Biochemist: Which surface does this nanobody cover? Its target is a dinitrogenase iron-molybdenum cofactor biosynthesis domain-containing protein from the TACK group.

Target: MPIRVAVATDDGKSLYDKLFHSAKFFAIYDILGKSPTKVEMRVNTRRESKSAASVLEILRDCEVLIAKRFDSKLKELVEARGIITVETTKDDVESAVLEVAENISRLSE

Starting nanobody: QLQLVESGGGLVQAGGSMRLSCAASRNIEGFHIGWHRQAPGKQRELVAKISLKFIYYADSVKGRFTISRDNTKNTVYLQMNSLKVEDTAVYYCAAYNSAYDEEYWGQGTQVTVSS

In silico complex, binder last:
Amino acid sequence: MPIRVAVATDDGKSLYDKLFHSAKFFAIYDILGKSPTKVEMRVNTRRESKSAASVLEILRDCEVLIAKRFDSKLKELVEARGIITVETTKDDVESAVLEVAENISRLSE
Amino acid sequence: QLQLVESGGGLVQAGGSMRLSCAASRNIEGFHIGWHRQAPGKQRELVAKISLKFIYYADSVKGRFTISRDNTKNTVYLQMNSLKVEDTAVYYCAAYNSAYDEEYWGQGTQVTVSS
Repeated sequence: MPIRVAVATDDGKSLYDKLFHSAKFFAIYDILGKSPTKVEMRVNTRRESKSAASVLEILRDCEVLIAKRFDSKLKELVEARGIITVETTKDDVESAVLEVAENISRLSE
Repeated sequence: QLQLVESGGGLVQAGGSMRLSCAASRNIEGFHIGWHRQAPGKQRELVAKISLKFIYYADSVKGRFTISRDNTKNTVYLQMNSLKVEDTAVYYCAAYNSAYDEEYWGQGTQVTVSS
């Protein structure tokens, strides 16, 4: 089973430079083994929401969230639910996803 | 409806080892189980997670800590090796079931690593 990852971005190539929940898009990747595959770009329809947590409504299927920064209350909420937050120093979306793929151990096969 | 009880914490010298247990009051299959920790003055952080798909470790503990599950005992373990003073924290077990949006926490166990 692949692991679904969301990356905060405004252009699909570069990491968004502010808080995860305020990016224009989320680049969606599936990681199988250590091989990431881009699935789609999702429009952040919750970008203007007063609640940072509302982005979870469009990311229900994601198990890992990647950004340069997270709102601290959002981070606590998602991690309590077993969602992994990764604060990356990478500037490139694909490099950040590869970094995550190397850090995840799979239980089966 | 699910109770989680952590045990195994205490005082240990740096370089030592300690094993934490999280006993669940009922079957935990289908739950995401995580160990979190909170050091004084810091935000609580996810340390390790075990799910049906994968195991995750925070970078600060990778290679030193091992999470495991025994479904016959409804228990999750955190084996902590090569302990450092910065590992001092209250450690919490948490269980989450996304199908029902249910989240459960233990009361925590103190781990103190002395130099």

Structural biologist: It covers a patch of helix, strand and loop that mixes hydrophobic and charged side chains. All structures and outcomes here are computed predictions, plausible but untested by experiment. Numbering runs sequentially along each chain, without an antibody scheme.

Biochemist: Give me a verdict on E103V, in the binder's CDR3: tighter, looser or the same?

Structural biologist: Tighter, by prediction. The starting design has no reliable placement on the target, whereas the mutant settles with V103 against target A80 and R81. Valine probably suits the alanine methyl and the arginine's hydrocarbon stem. This becomes the parent sequence, the best so far, against which we judge the next mutant.

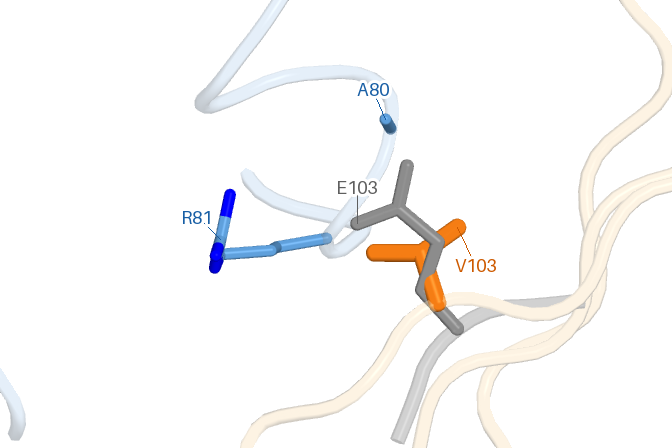
E103V beside target A80 and R81, with the old side chain gray, the new one orange and target residues blue. Each close-up shows one of several predicted models, with close polar atoms joined by dashes; the description keeps to bonds found in a majority of the models.

Biochemist: Would you rate F54M, in CDR2, as positive, negative or null for affinity?

Structural biologist: Positive, the model suggests. Phenylalanine lies against target I3, I84 and I104, and methionine keeps only the first two, so the contacts alone don't explain the gain. A flexible chain may fit among these isoleucines more comfortably than a rigid ring. The edit is carried forward.

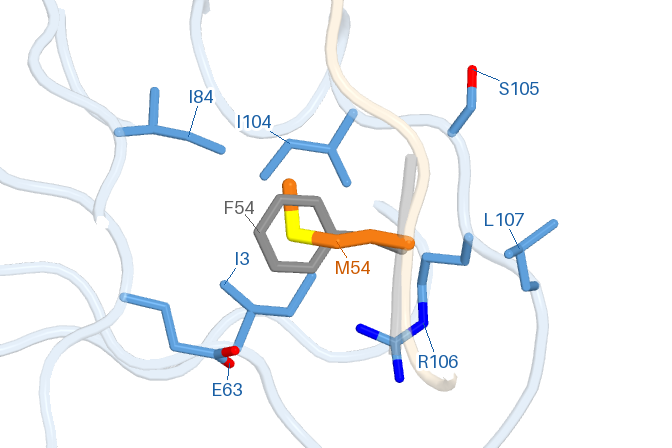
F54M with target I3, I84 and I104.

Biochemist: How would Y56Q, also in CDR2, change engagement with the target?

Structural biologist: It is predicted to weaken engagement greatly. Glutamine still meets target I84, as tyrosine does, but binder M54 loses its contact with that residue. A polar amide is presumably a poor substitute for a broad ring over isoleucine. Y56 stays.

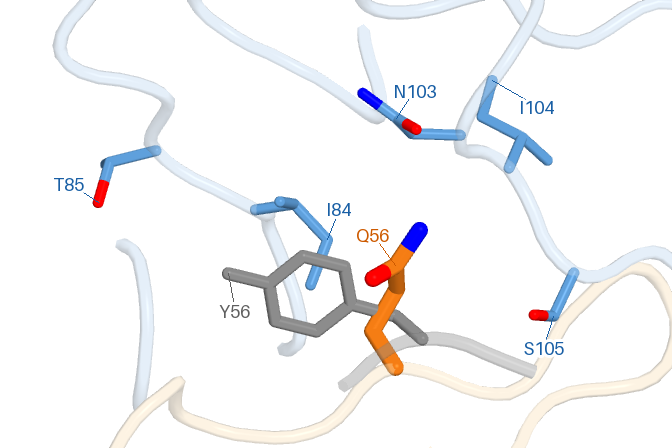
Y56Q near target I84, T85 and I104.

Biochemist: Does pairing K49E in CDR2 with Y96M in CDR3 strengthen the binder's hold?

Structural biologist: No, modelled binding gets far weaker, and the mutant finds no dependable placement. In the parent sequence, K49 rests against target G82 and I84 and hydrogen-bonds to the G82 backbone, while Y96 leans on target R81. Reversing the charge or removing the ring could each do harm, but their effects can't be separated. Neither edit is kept.

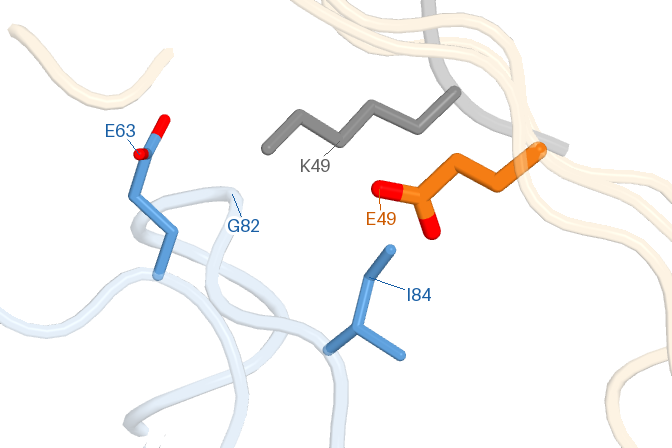
K49E with target E63, G82 and I84.

Biochemist: Tighter or looser after M54V and Y56H together in CDR2?

Structural biologist: Looser, in the prediction. V54 keeps target I3 but no longer reaches I84, although H56 still touches I84 and binder H32 picks up target G82. The smaller side chains may cover this hydrophobic patch less well, though neither can be blamed alone. The parent sequence stands.

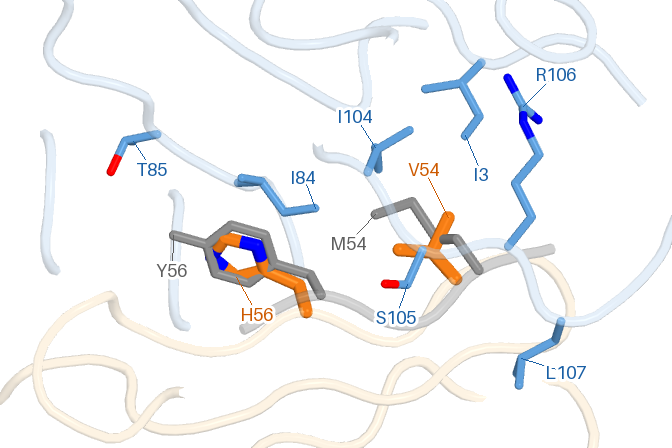
M54V and Y56H among target I3, I84 and I104.

Biochemist: What is your verdict on D101L, in CDR3?

Structural biologist: Looser binding is expected. Aspartate forms a salt bridge with target R81, which uncharged leucine only grazes. Other contacts shift too, and binder K53 loses a backbone hydrogen bond to target L107. The missing charge pair is the simplest explanation, and D101 is retained.

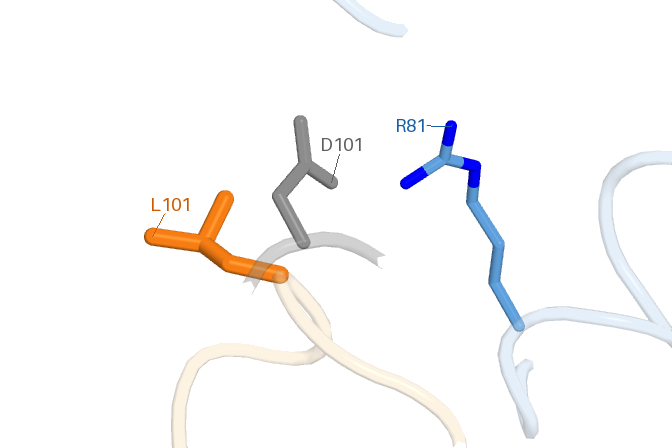
D101L beside target R81.

Biochemist: How do you rate I50Y, in CDR2, for affinity?

Structural biologist: Strongly negative, as computed. Both side chains lie against target L107, so the contacts offer no explanation. The larger ring might be hard to accommodate, but that is conjecture. I50 remains.

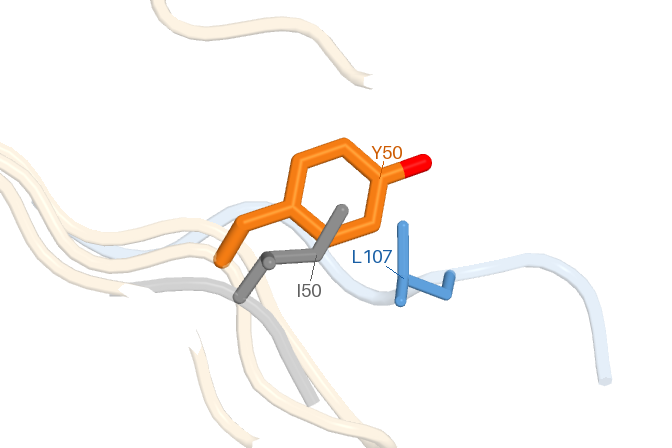
I50Y beside target L107.

Biochemist: How would K53V in CDR2, together with S98P in CDR3, change engagement?

Structural biologist: They strengthen predicted engagement greatly. K53 touches target M1, forms a salt bridge with E63 and hydrogen-bonds to the backbones of P2 and L107. Valine trades that for packing against target M1 and I3. S98 has no lasting contact, whereas the P98 backbone accepts a hydrogen bond from target R60.

Elsewhere, binder H32 and S51 gain contacts with target E63, and H32 bonds to the target's R81 backbone, while binder Q43 lets go of target S72 and E76, and binder M54 of target I84. Valine may suit its hydrophobic neighbours and proline may steady the loop, but this mutant can't divide the credit. Both edits enter the parent sequence.

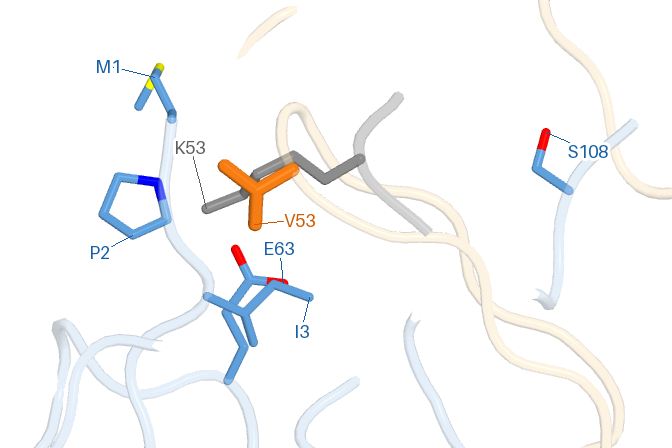
K53V with target M1, P2, I3 and E63.

Biochemist: Does D101S strengthen the hold of this new parent sequence?

Structural biologist: No, predicted binding gets much weaker. D101 now lies against target R60 as well as pairing with R81, and serine merely brushes both. Binder P98 also loses its bond to R60. A neutral hydroxyl apparently can't replace a negative charge beside two arginines, so the edit is dropped.

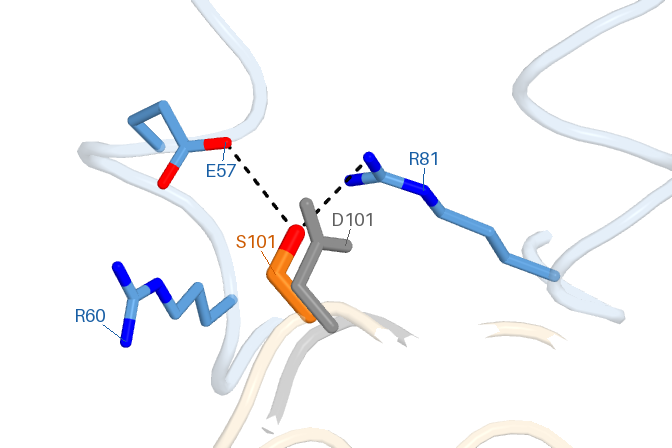
D101S with target E57, R60 and R81.

Biochemist: Tighter or looser after Y100R, next door in CDR3?

Structural biologist: Neither, really, according to the model. Tyrosine and arginine both only skim target R60, which suggests that this side chain contributes little to the interface. The parent sequence keeps Y100.

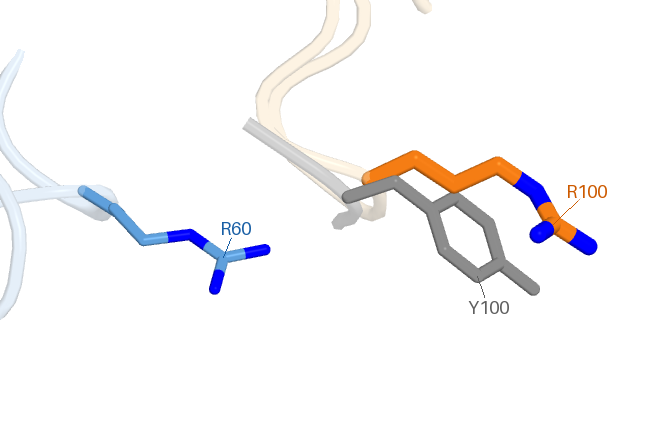
Y100R near target R60.

Biochemist: Give me a verdict on H32S in CDR1 combined with M54L in CDR2.

Structural biologist: Far looser, by prediction. Serine gives up histidine's contact with target E63 and its hydrogen bond to the R81 backbone. In this parent sequence M54 reaches target I3, E63, V64 and I104, whereas leucine meets I3 and I84. Hydrogen bonds from binder S51 to target E63, and from binder P98 and A99 to target R60, also disappear. New ones from binder Q43 and L46 seem not to compensate, and neither edit is kept.

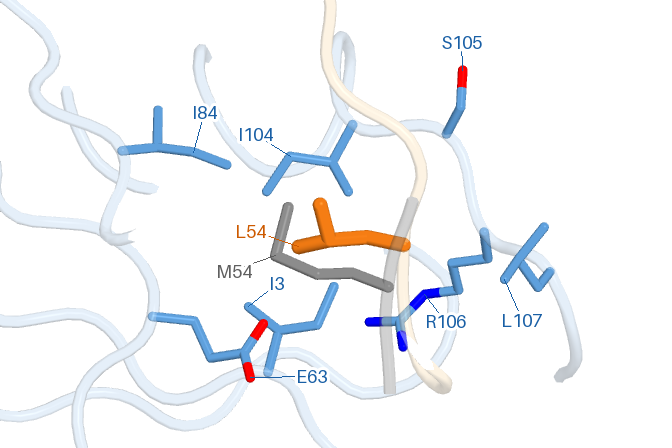
M54L with target I3, E63, I84 and I104.

Biochemist: Is Y96S, in CDR3, positive, negative or null for affinity?

Structural biologist: Negative, most likely, going by the model. Serine still touches target R81, as tyrosine does, but binder P98, A99 and D101 all lose their contacts with target R60. I infer that the ring helps position the rest of the loop. Y96 stays.

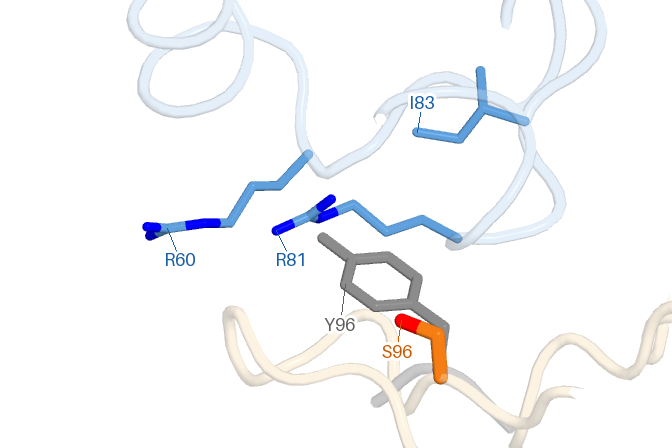
Y96S with target R60, R81 and I83.

Biochemist: How would K49H, in CDR2, change engagement?

Structural biologist: It weakens modelled engagement sharply. Histidine preserves the packing against target G82 and I84, but lysine's salt bridge to E63 becomes a hydrogen bond, and its bond to the G82 backbone goes. Binder H32 switches backbone partners from target R81 to G82, and binder P98 and A99 release target R60. Lysine's reach and positive charge probably both matter, and it is retained.

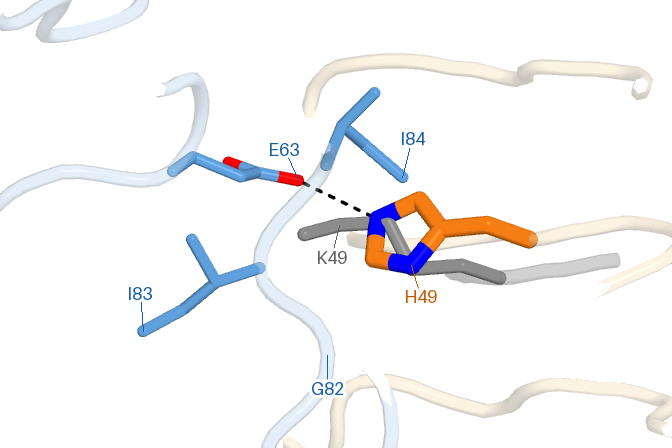
K49H with target E63, G82 and I84.

Biochemist: Does Y57S in CDR2, with D101A in CDR3, strengthen the hold?

Structural biologist: No, binding is expected to weaken. Neither residue at binder position 57 makes a persistent target contact. Alanine at 101 loses the salt bridge to target R81 and scarcely reaches R60, although binder I55 gains target S105. The lost charge fits the other edits at 101, but an indirect effect of Y57S can't be excluded. Both are set aside.

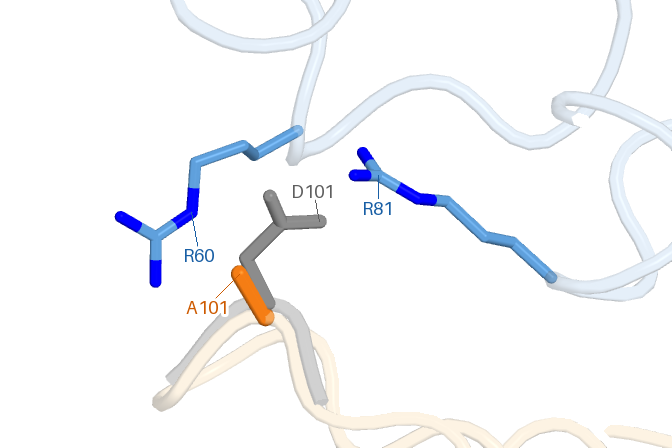
D101A beside target R60 and R81.

Biochemist: Tighter or looser after H32S on its own?

Structural biologist: Looser, as computed. Serine seems too short to reproduce histidine's contact with target E63 or its bond to the R81 backbone, and only grazes R81 and G82. The setback is smaller than with M54L included, which suggests that leucine carries its own cost. H32 remains.

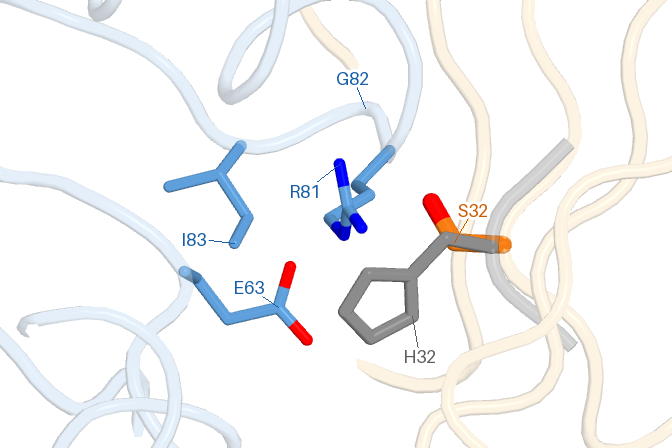
H32S with target E63, R81 and G82.

Biochemist: And your verdict on D101K?

Structural biologist: Much looser, the model predicts. Lysine keeps neither aspartate's contact with target R60 nor its salt bridge to R81, and finds no stable partner. The two arginines probably repel it. The parent sequence is unchanged.

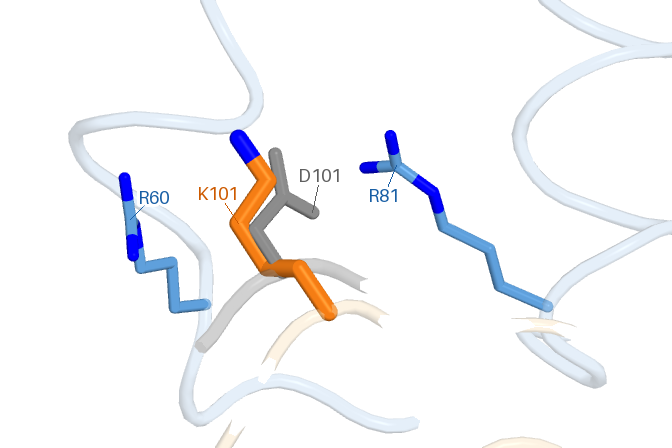
D101K near target R60 and R81.

Biochemist: How would you rate P98L, in CDR3, for affinity?

Structural biologist: Negative, in the prediction. The backbone hydrogen bond to target R60 is lost, and leucine hardly meets R81. Binder H32 and S51 also lose the contacts that appear with K53V and S98P. Proline may therefore help set how the whole binder sits, and it stays.

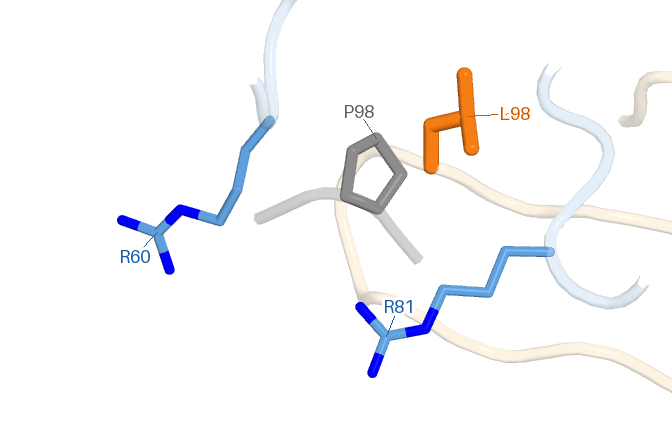
P98L with target R60 and R81.

Biochemist: Which sequence ranks highest overall?

Structural biologist: The one carrying K53V, F54M, S98P and E103V. Its predicted binding is far better than the starting design's, and its interface is modelled with confidence.

Final nanobody: QLQLVESGGGLVQAGGSMRLSCAASRNIEGFHIGWHRQAPGKQRELVAKISLVMIYYADSVKGRFTISRDNTKNTVYLQMNSLKVEDTAVYYCAAYNPAYDEVYWGQGTQVTVSS

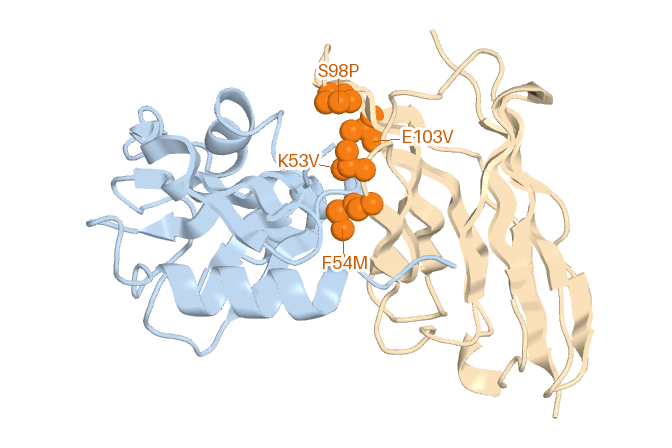
The whole final complex, with the target pale blue, the binder pale orange and side chains that differ from the start as orange spheres.

Biochemist: So what does this target want from a binder?

Structural biologist: The predictions favor hydrophobic cover from CDR2: valine at 53 against target M1 and I3, flexible methionine at 54 against I3, V64 and I104, and tyrosine at 56 over I84. Beside that, they favor a long, positive lysine at 49 and histidine at 32, engaging target E63 and the backbone at R81 and G82.

In CDR3 they favor aspartate at 101 for target R60 and R81, with tyrosine at 96, proline at 98 and a small hydrophobic valine at 103. Binder position 100 tolerates either tyrosine or arginine. They argue against removing or reversing the charge at 101, replacing K49 or P98, putting tyrosine at 50, swapping M54 for a branched side chain, or shrinking the side chains at 32, 56 and 96.